# Side-chain substitutions in a minibinder against TonB

Target, the energy transducer TonB from Pedobacter (possibly a single domain of it): MKTTLHQRLRQICVATGLLITILSVSMGRAHAQKNAGPLGYDQVDQKPEFPGGMPALYQYLAKGIRYPDAEKKAGTGGKVLLGFVVDESGNIRDVTVIRPATRALDAEAVRVVSASPRWKPGKINGENVPVSFQMPIAFNARK

Starting design, a minibinder of 65 residues: EKLGLKNPEEAFDALDKLMDDEDFEELIEELKKKPLEELSANPKYKELMDKYDQIMPVFAKPANQ

Predicted structure:
């Protein structure tokens, strides 16, 4: 049974002179990146893109949306506006509801977008960057 | 056809009209069943997809675009 993480911390203290310098630079860069946040859609040279483009995104949504039963029976439709981040790897993160419709429609919109396959990441100056994205999810109760 | 959308409110209105279009409802059902290449070859469905392509970027951009 491993005893503790504390033994490793003591060894790090012996090498403090070099590690403090490296950690200070790394933490400074991490803070700047964290404070800058993801870029806006208009701020990048290459926009993030669903694999296969917008038509493939529409097909993914059409196949993946599960219309909540209560809303379907009541004839309740609407539009849910989601915000999320396409990160440097193309993964969807930080999915939030910007404009709600109903609790159940909101939850389904979040679910289907969160389950999205990996997107092509946005780029600036040839570098992958996180990008904020907003997208409406439309629910039509007739079908 | 170009929609000339300027802001999110116009984009929401355009999306509402598109959701009520019978050909669009047909396209949604076909998207569940058929490969995208087949649907893209149909001029009616391609036109509807092009309308979607004009609507979605308005939401992704700042409000004054």
């Amino acid at each position: 049974m491993k005893t503790t993480l504390h033994q490793r911390l003591r060894q790090i203290c012996v090498a403090t002179g070099l590690l403090i310098t490296i950690l200070s630079v790394s933490m400074g860069r991490a803070h700047a990146q964290k404070n800058a946040g993801p870029l806006g859609y208009d701020q990048v040279d290459q926009k993030p893109e669903f694999p296969g483009g917008m038509p493939a995104l529409y097909q993914y949504l059409a196949k993946g949306i599960r219309y909540p039963d209560a809303e379907k029976k009541a004839g309740t439709g609407g539009k849910v506006l989601l915000g999320f981040v396409v990160d440097e790897s193309g993964n969807i993160r930080d999915v939030t509801v910007i404009r709600p419709a109903t609790r159940a429609l909101d939850a389904e919109a979040v679910r289907v977008v969160s389950a999205s396959p990996r997107w092509k990441p946005g780029k600036i100056n040839g570098e992958n960057v996180p990008v904020s994205f907003q997208m409406p999810i439309a629910f039509n109760a007739r079908k | 056809e170009k929609l000339g959308l300027k802001n999110p409110e116009e984009a929401f209105d355009a999306l509402d009209k598109l959701m009520d279009d019978e050909d669009f409802e047909e396209l949604i059902e076909e998207l569940k069943k058929k490969p995208l290449e087949e649907l893209s070859a149909n001029p009616k469905y391609k036109e509807l997809m092009d309308k979607y392509d004009q609507i979605m970027p308005v939401f992704a951009k700042p409000a004054n675009q």

The site spans a target helix carrying Met54 to Lys63, strands bearing Lys79, Leu81, Arg99 and Ser132 to Phe139, and loops around Tyr41 and Asn140. The binder's first helix lies against the strands, its second and third meet the target helix, and its fourth reaches across both surfaces. All structures and outcomes here are predicted rather than measured, and real binding may differ. Each mutant is made from, and compared with, the current lead, initially the starting design.

## Lys34 to Arg

Binder Lys34 lies in a loop and makes a backbone hydrogen bond with target Gln59. The Arg mutant brings no gain and no loss in predicted binding, so Lys stays. The bond persists, probably because it depends little on this side chain.

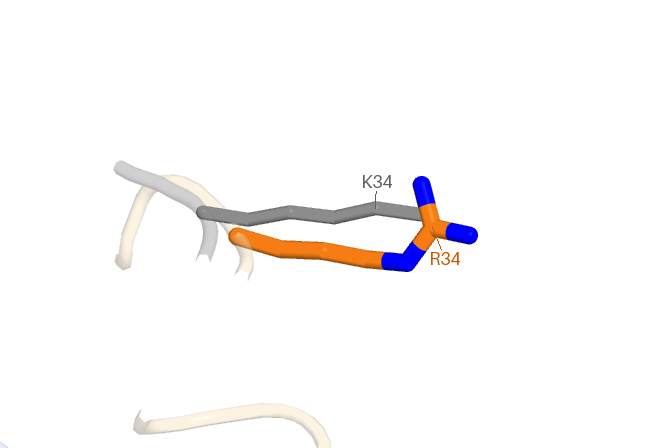
Lys34 to Arg, with the old side chain gray and the new one orange; target residues, blue in other close-ups, are too distant to be drawn. Here and below, any dashes link polar atoms that lie close in one sampled model; a bond that most other predictions lack is treated as absent in the text.

## Phe12 to Gln

Phe12, in the binder's first helix, rests against target Lys79, Leu81 and Arg99. When Gln is introduced, predicted binding is weakened, and the substitution is discarded. The mutant cannot be placed reliably on the target. A polar amide is probably a poor replacement for a ring covering leucine and the hydrocarbon stems of two basic residues.

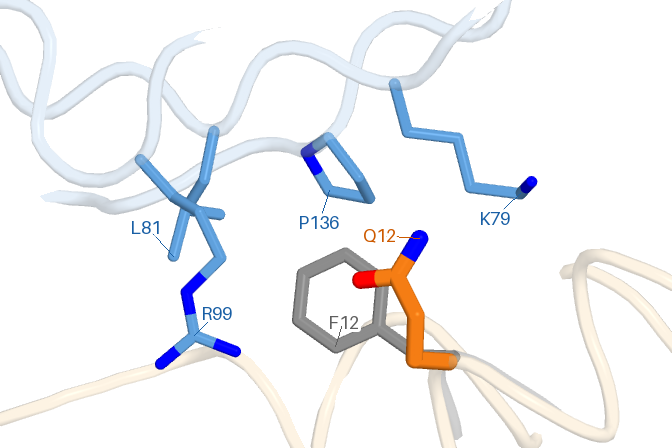
Phe12 to Gln, with target Lys79, Leu81, Arg99 and Pro136.

## Tyr52 to Phe

Tyr52, in the binder's fourth helix, lies against target Tyr58. In the Phe mutant, the computed interaction is about as strong as before, and the lead stands. The hydroxyl seems dispensable, although the mutant's binding geometry is uncertain.

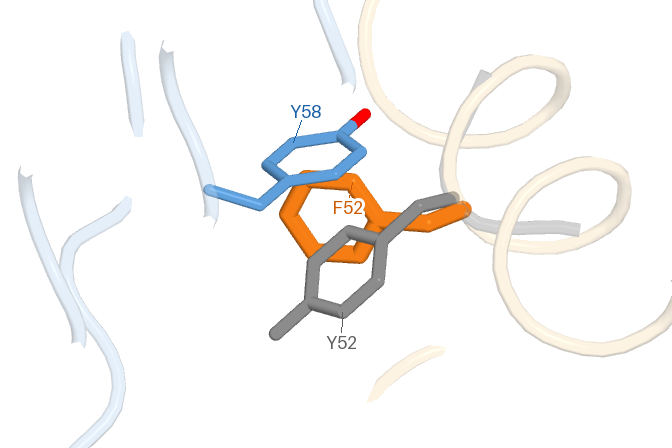
Tyr52 to Phe, superimposed on the earlier design's pose, with target Tyr58.

## Lys32 to Val

Lys32, in the binder's second helix, contacts target Ala62. The Val mutant is predicted to bind worse and is dropped. No dependable pose emerges to explain this, though a β-branched residue may disfavor the helix.

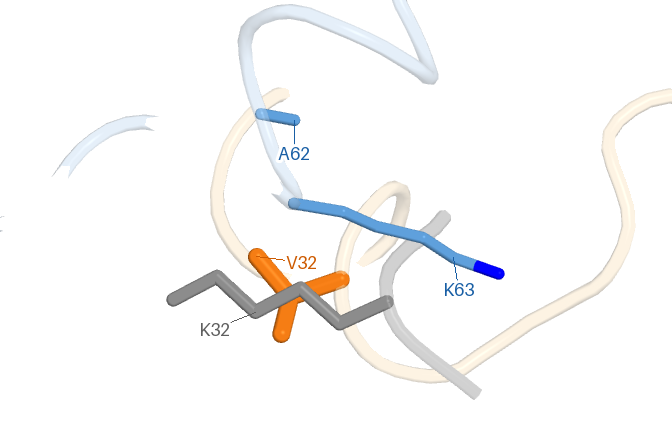
Lys32 to Val, with target Ala62 and Lys63.

## Leu31 to Met

The neighboring binder residue, Leu31, sits against target Tyr58, Gln59 and Ala62, with a backbone hydrogen bond to Gln59. Introducing Met leaves predicted binding essentially unchanged, and Leu is retained. Met keeps these interactions except that with Ala62, while binder Asp53 loses touch with target Met54. Either hydrophobic chain apparently serves.

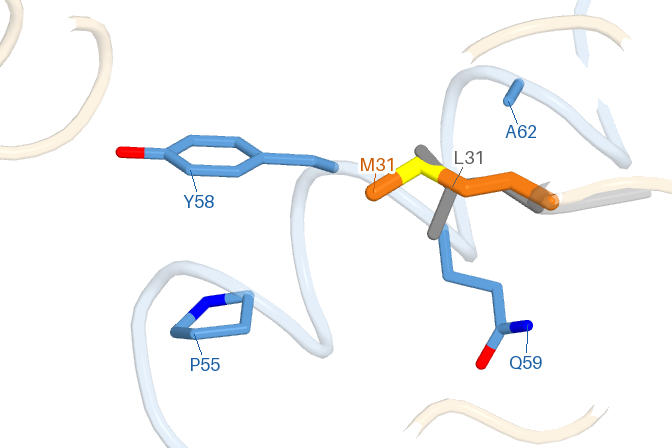
Leu31 to Met, with target Pro55, Tyr58, Gln59 and Ala62.

## Asp16 to Gln

Asp16, in the binder's first helix, forms a salt bridge with target Lys79. In the Gln mutant, the modelled interaction is weakened, so Asp stays. The new pose is uncertain, but losing the charge that pairs with Lys79 is a plausible cause.

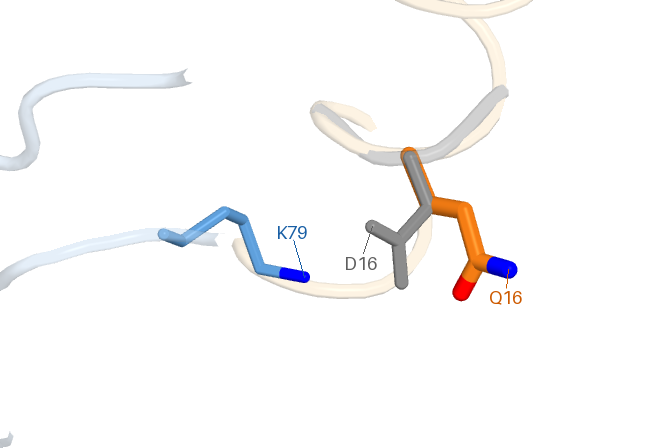
Asp16 to Gln, superimposed on the earlier design's pose, with target Lys79.

## Asp53 to Leu

Asp53, in the binder's fourth helix, touches target Met54 and makes backbone and side-chain hydrogen bonds with target Tyr58. The Leu mutant neither gains nor loses predicted affinity and is set aside. Leu keeps the backbone bond and lies against both residues, while binder Glu25 gains packing against target Arg142. Nonpolar contact may offset the missing side-chain bond.

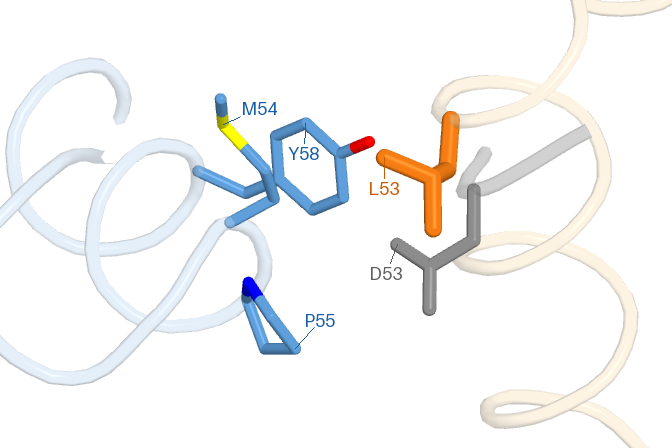
Asp53 to Leu, with target Met54, Pro55 and Tyr58.

## Glu29 to Asp

Glu29, in the binder's second helix, only grazes target Lys143. When Asp is introduced, expected binding is much the same, and the lead is unchanged. The shorter acid makes equally marginal contact, suggesting a peripheral position.

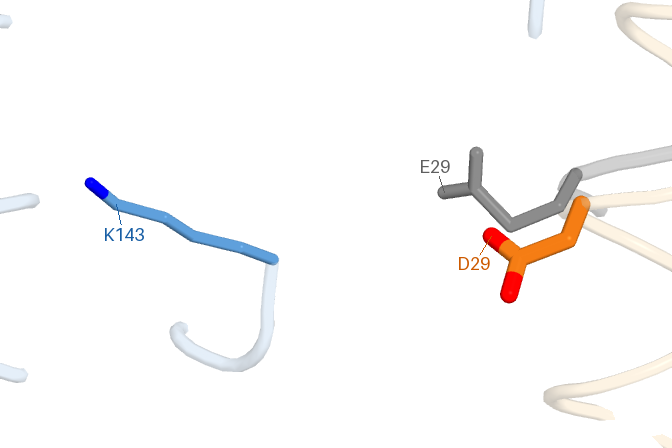
Glu29 to Asp, with target Lys143.

## Glu9 to Gln

Glu9, in the binder's first helix, forms a salt bridge with target Arg99. In the Gln mutant, predicted binding strength is preserved, and Glu remains in the lead. This charge appears less important than that of binder Asp16, although the mutant's placement is doubtful.

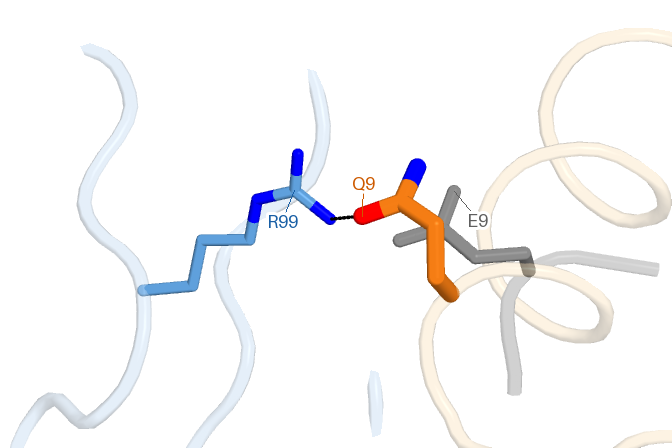
Glu9 to Gln, with target Arg99.

## Tyr52 to Leu

Binder Tyr52, which leans on target Tyr58, is now exchanged for an aliphatic residue. The Leu mutant is predicted to bind far better and becomes the current lead. Leu still meets Tyr58; elsewhere, binder Leu36 gains contact with target Gln59, and binder Asp53 parts from target Met54. Since Phe made no difference, removing the hydroxyl is unlikely to be the cause. A smaller, nonaromatic side chain may let the helices settle together more favorably.

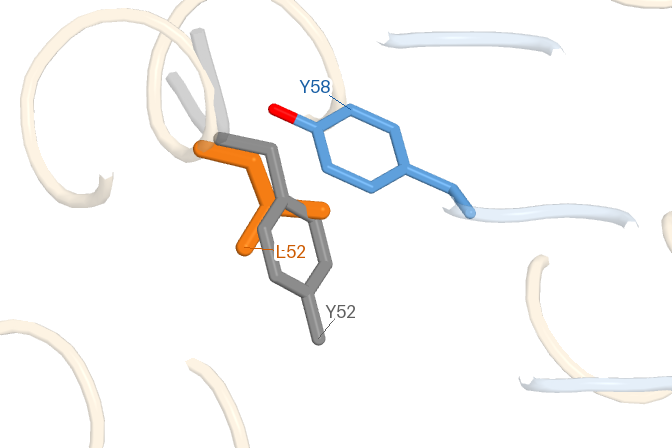
Tyr52 to Leu, with target Tyr58.

## Asp53 to His

In the current lead, binder Asp53 retains its hydrogen bonds with target Tyr58. When His is introduced, predicted binding is weakened, and Asp is kept. His contacts target Met54, Pro55 and Tyr58 without those bonds, and binder Met19 loses its packing against target Asn140. Unlike Leu earlier, the ring gives up even the backbone bond, perhaps because it fits awkwardly.

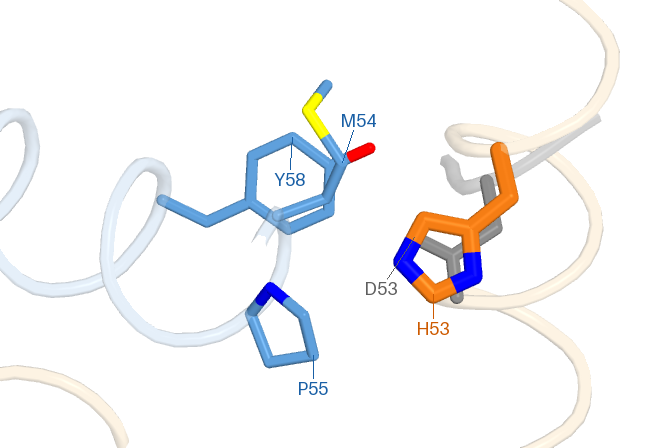
Asp53 to His, with target Met54, Pro55 and Tyr58.

## Lys32 to Glu

Binder Lys32 now touches both Ala62 and Lys63 of the target. In the Glu mutant, the computed interaction is weakened, so the substitution is rejected. Glu reaches only Ala62, and binder Asp53 loses its backbone bond with target Tyr58. A new salt bridge from binder Asp20 to target Arg142 and contact between binder Glu25 and target Lys143 do not compensate. Together with the Val result, this suggests that lysine's long side chain suits the position.

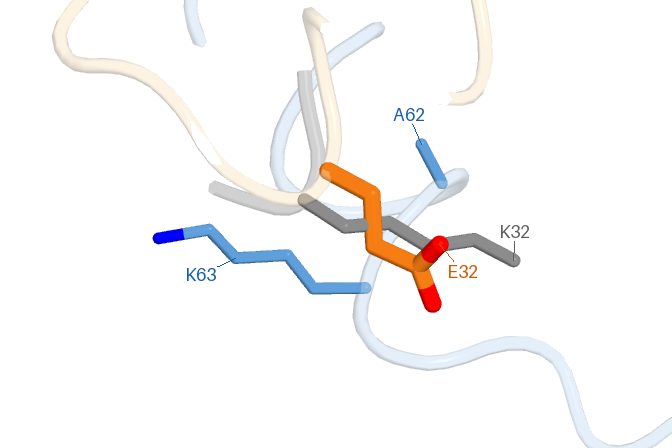
Lys32 to Glu, with target Ala62 and Lys63.

## Met19 to Phe

Met19, in the binder's first helix, fits among target Lys79, Ala138 and Asn140, with a backbone hydrogen bond to Asn140. The Phe mutant is dropped, as it is expected to bind worse. Phe keeps the bond but packs against Ala138 alone. Binder Leu31 also loses target Ala62, and binder Asp53 its bonds with target Tyr58. A rigid ring may shift the binder where flexible methionine can adapt.

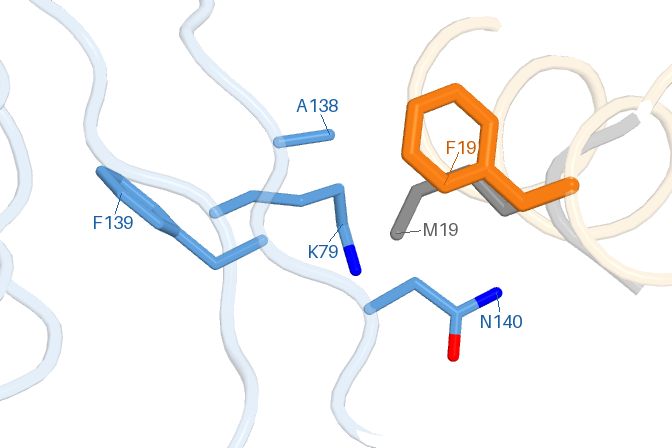
Met19 to Phe, with target Lys79, Ala138, Phe139 and Asn140.

## Pro62 to Ser

Pro62 ends the binder's fourth helix and brushes target Gly40 and Tyr41. When Ser is introduced, predicted binding improves, and this mutant, which also carries Leu52, becomes the current lead. Ser itself only skims target Gln134, but binder Ala63 now lies against target Ser132, Phe133 and Gln134. Removing proline's backbone constraint probably lets the tail approach this strand.

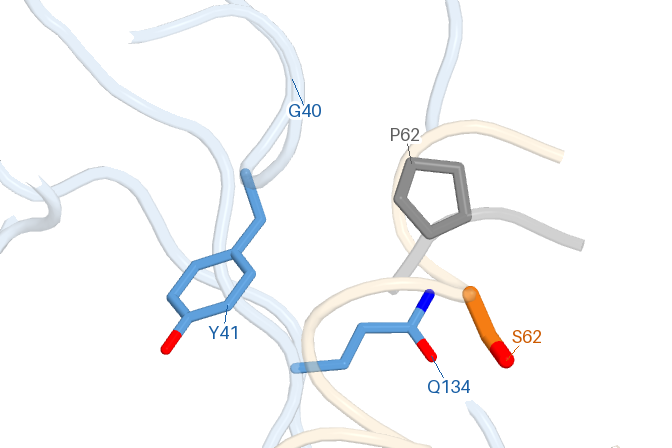
Pro62 to Ser, with target Gly40, Tyr41 and Gln134.

## Asp53 to His alongside Ser62

In this lead, binder Asp53 has no consistent contact with the target. In the His mutant, the modelled interaction is again weakened, and Asp stays. His makes only glancing contact with target Met54 and Tyr58. Lost hydrogen bonds cannot explain this result, and the contacts offer no clear alternative.

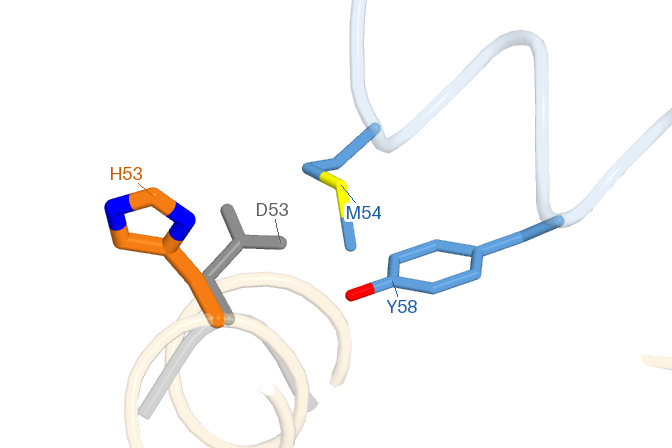
Asp53 to His, with target Met54 and Tyr58.

## Ser40 to Gln and Pro57 to Glu

Ser40 and Pro57 lie in the binder's third and fourth helices, respectively, and neither touches the target steadily. The double mutant is predicted to bind far better and is kept as the current lead. Gln40 reaches target Pro55, and binder Asp53 gains packing against target Tyr58. Glu57 sits near target Asp42, a normally unfavorable pairing of like charges. The added packing, the removal of a proline from a helix, or both may be responsible, as neither substitution is tested alone.

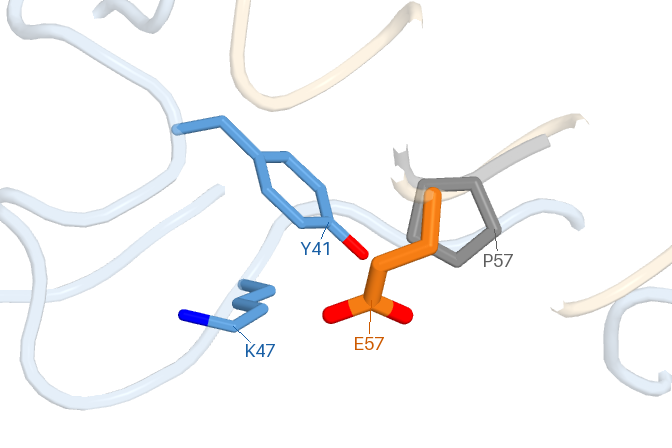
Pro57 to Glu, with target Tyr41 and Lys47.

## Ala60 to Tyr

Ala60, in the binder's fourth helix, contacts target Tyr41 and Phe133. When Tyr is introduced, predicted binding is essentially unchanged, so Ala is retained. The ring additionally reaches target Met54 and Met135, and binder Asp53 regains Met54. The cost of accommodating the larger residue may cancel the benefit of broader contact.

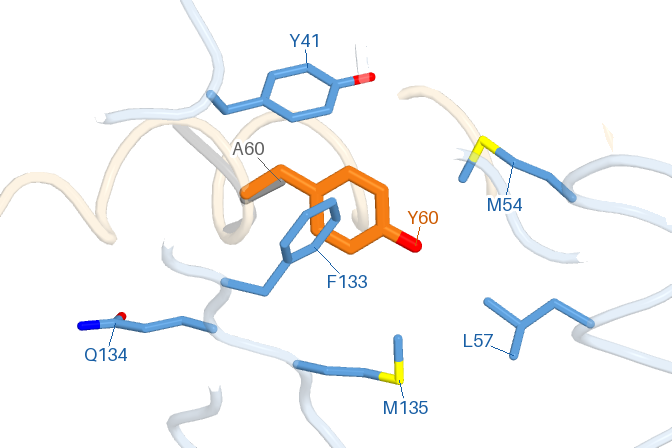
Ala60 to Tyr, with target Tyr41, Met54, Leu57, Phe133, Gln134 and Met135.

## The resulting design and the target's preferences

The best design combines Ser40 to Gln, Tyr52 to Leu, Pro57 to Glu and Pro62 to Ser. It is predicted to bind far better than the start, and its interface is modelled with confidence.

Final sequence: EKLGLKNPEEAFDALDKLMDDEDFEELIEELKKKPLEELQANPKYKELMDKLDQIMEVFAKSANQ

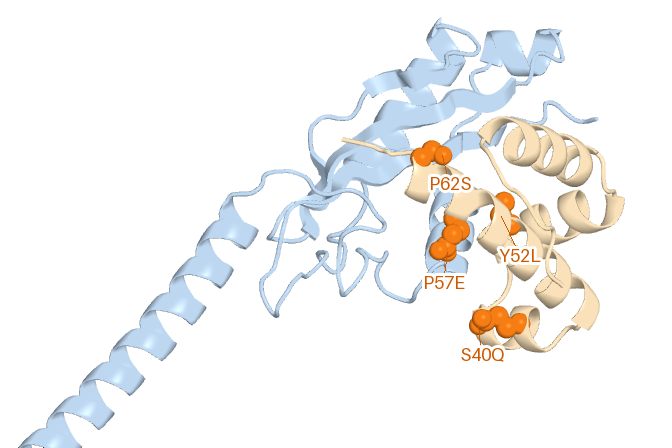
The final complex, with the target pale blue, the binder pale orange and the side chains that differ from the start as orange spheres.

Against the target strands around Lys79, the predictions favor a binder with aromatic Phe12, acidic Asp16 and flexible, hydrophobic Met19; the charge on Glu9 seems optional. Against the target helix around Tyr58, they favor Leu over an aromatic residue at binder position 52, accept Leu or Met at 31, and prefer the long Lys at 32. Binder position 53 is served by Asp, with Leu tolerated in the starting design. Binder Leu36, Met49, Met56 and Phe59 supply further hydrophobic contact, though none is varied, and a small Ala suffices at 60.

The predictions also favor a binder whose fourth helix is free of proline, with Ser62 preceding a tail that lies along the target strand; Gln40 and Glu57 are supported only as a pair. They argue against Gln at binder position 12 or 16, Phe at 19, Val or Glu at 32, and His at 53.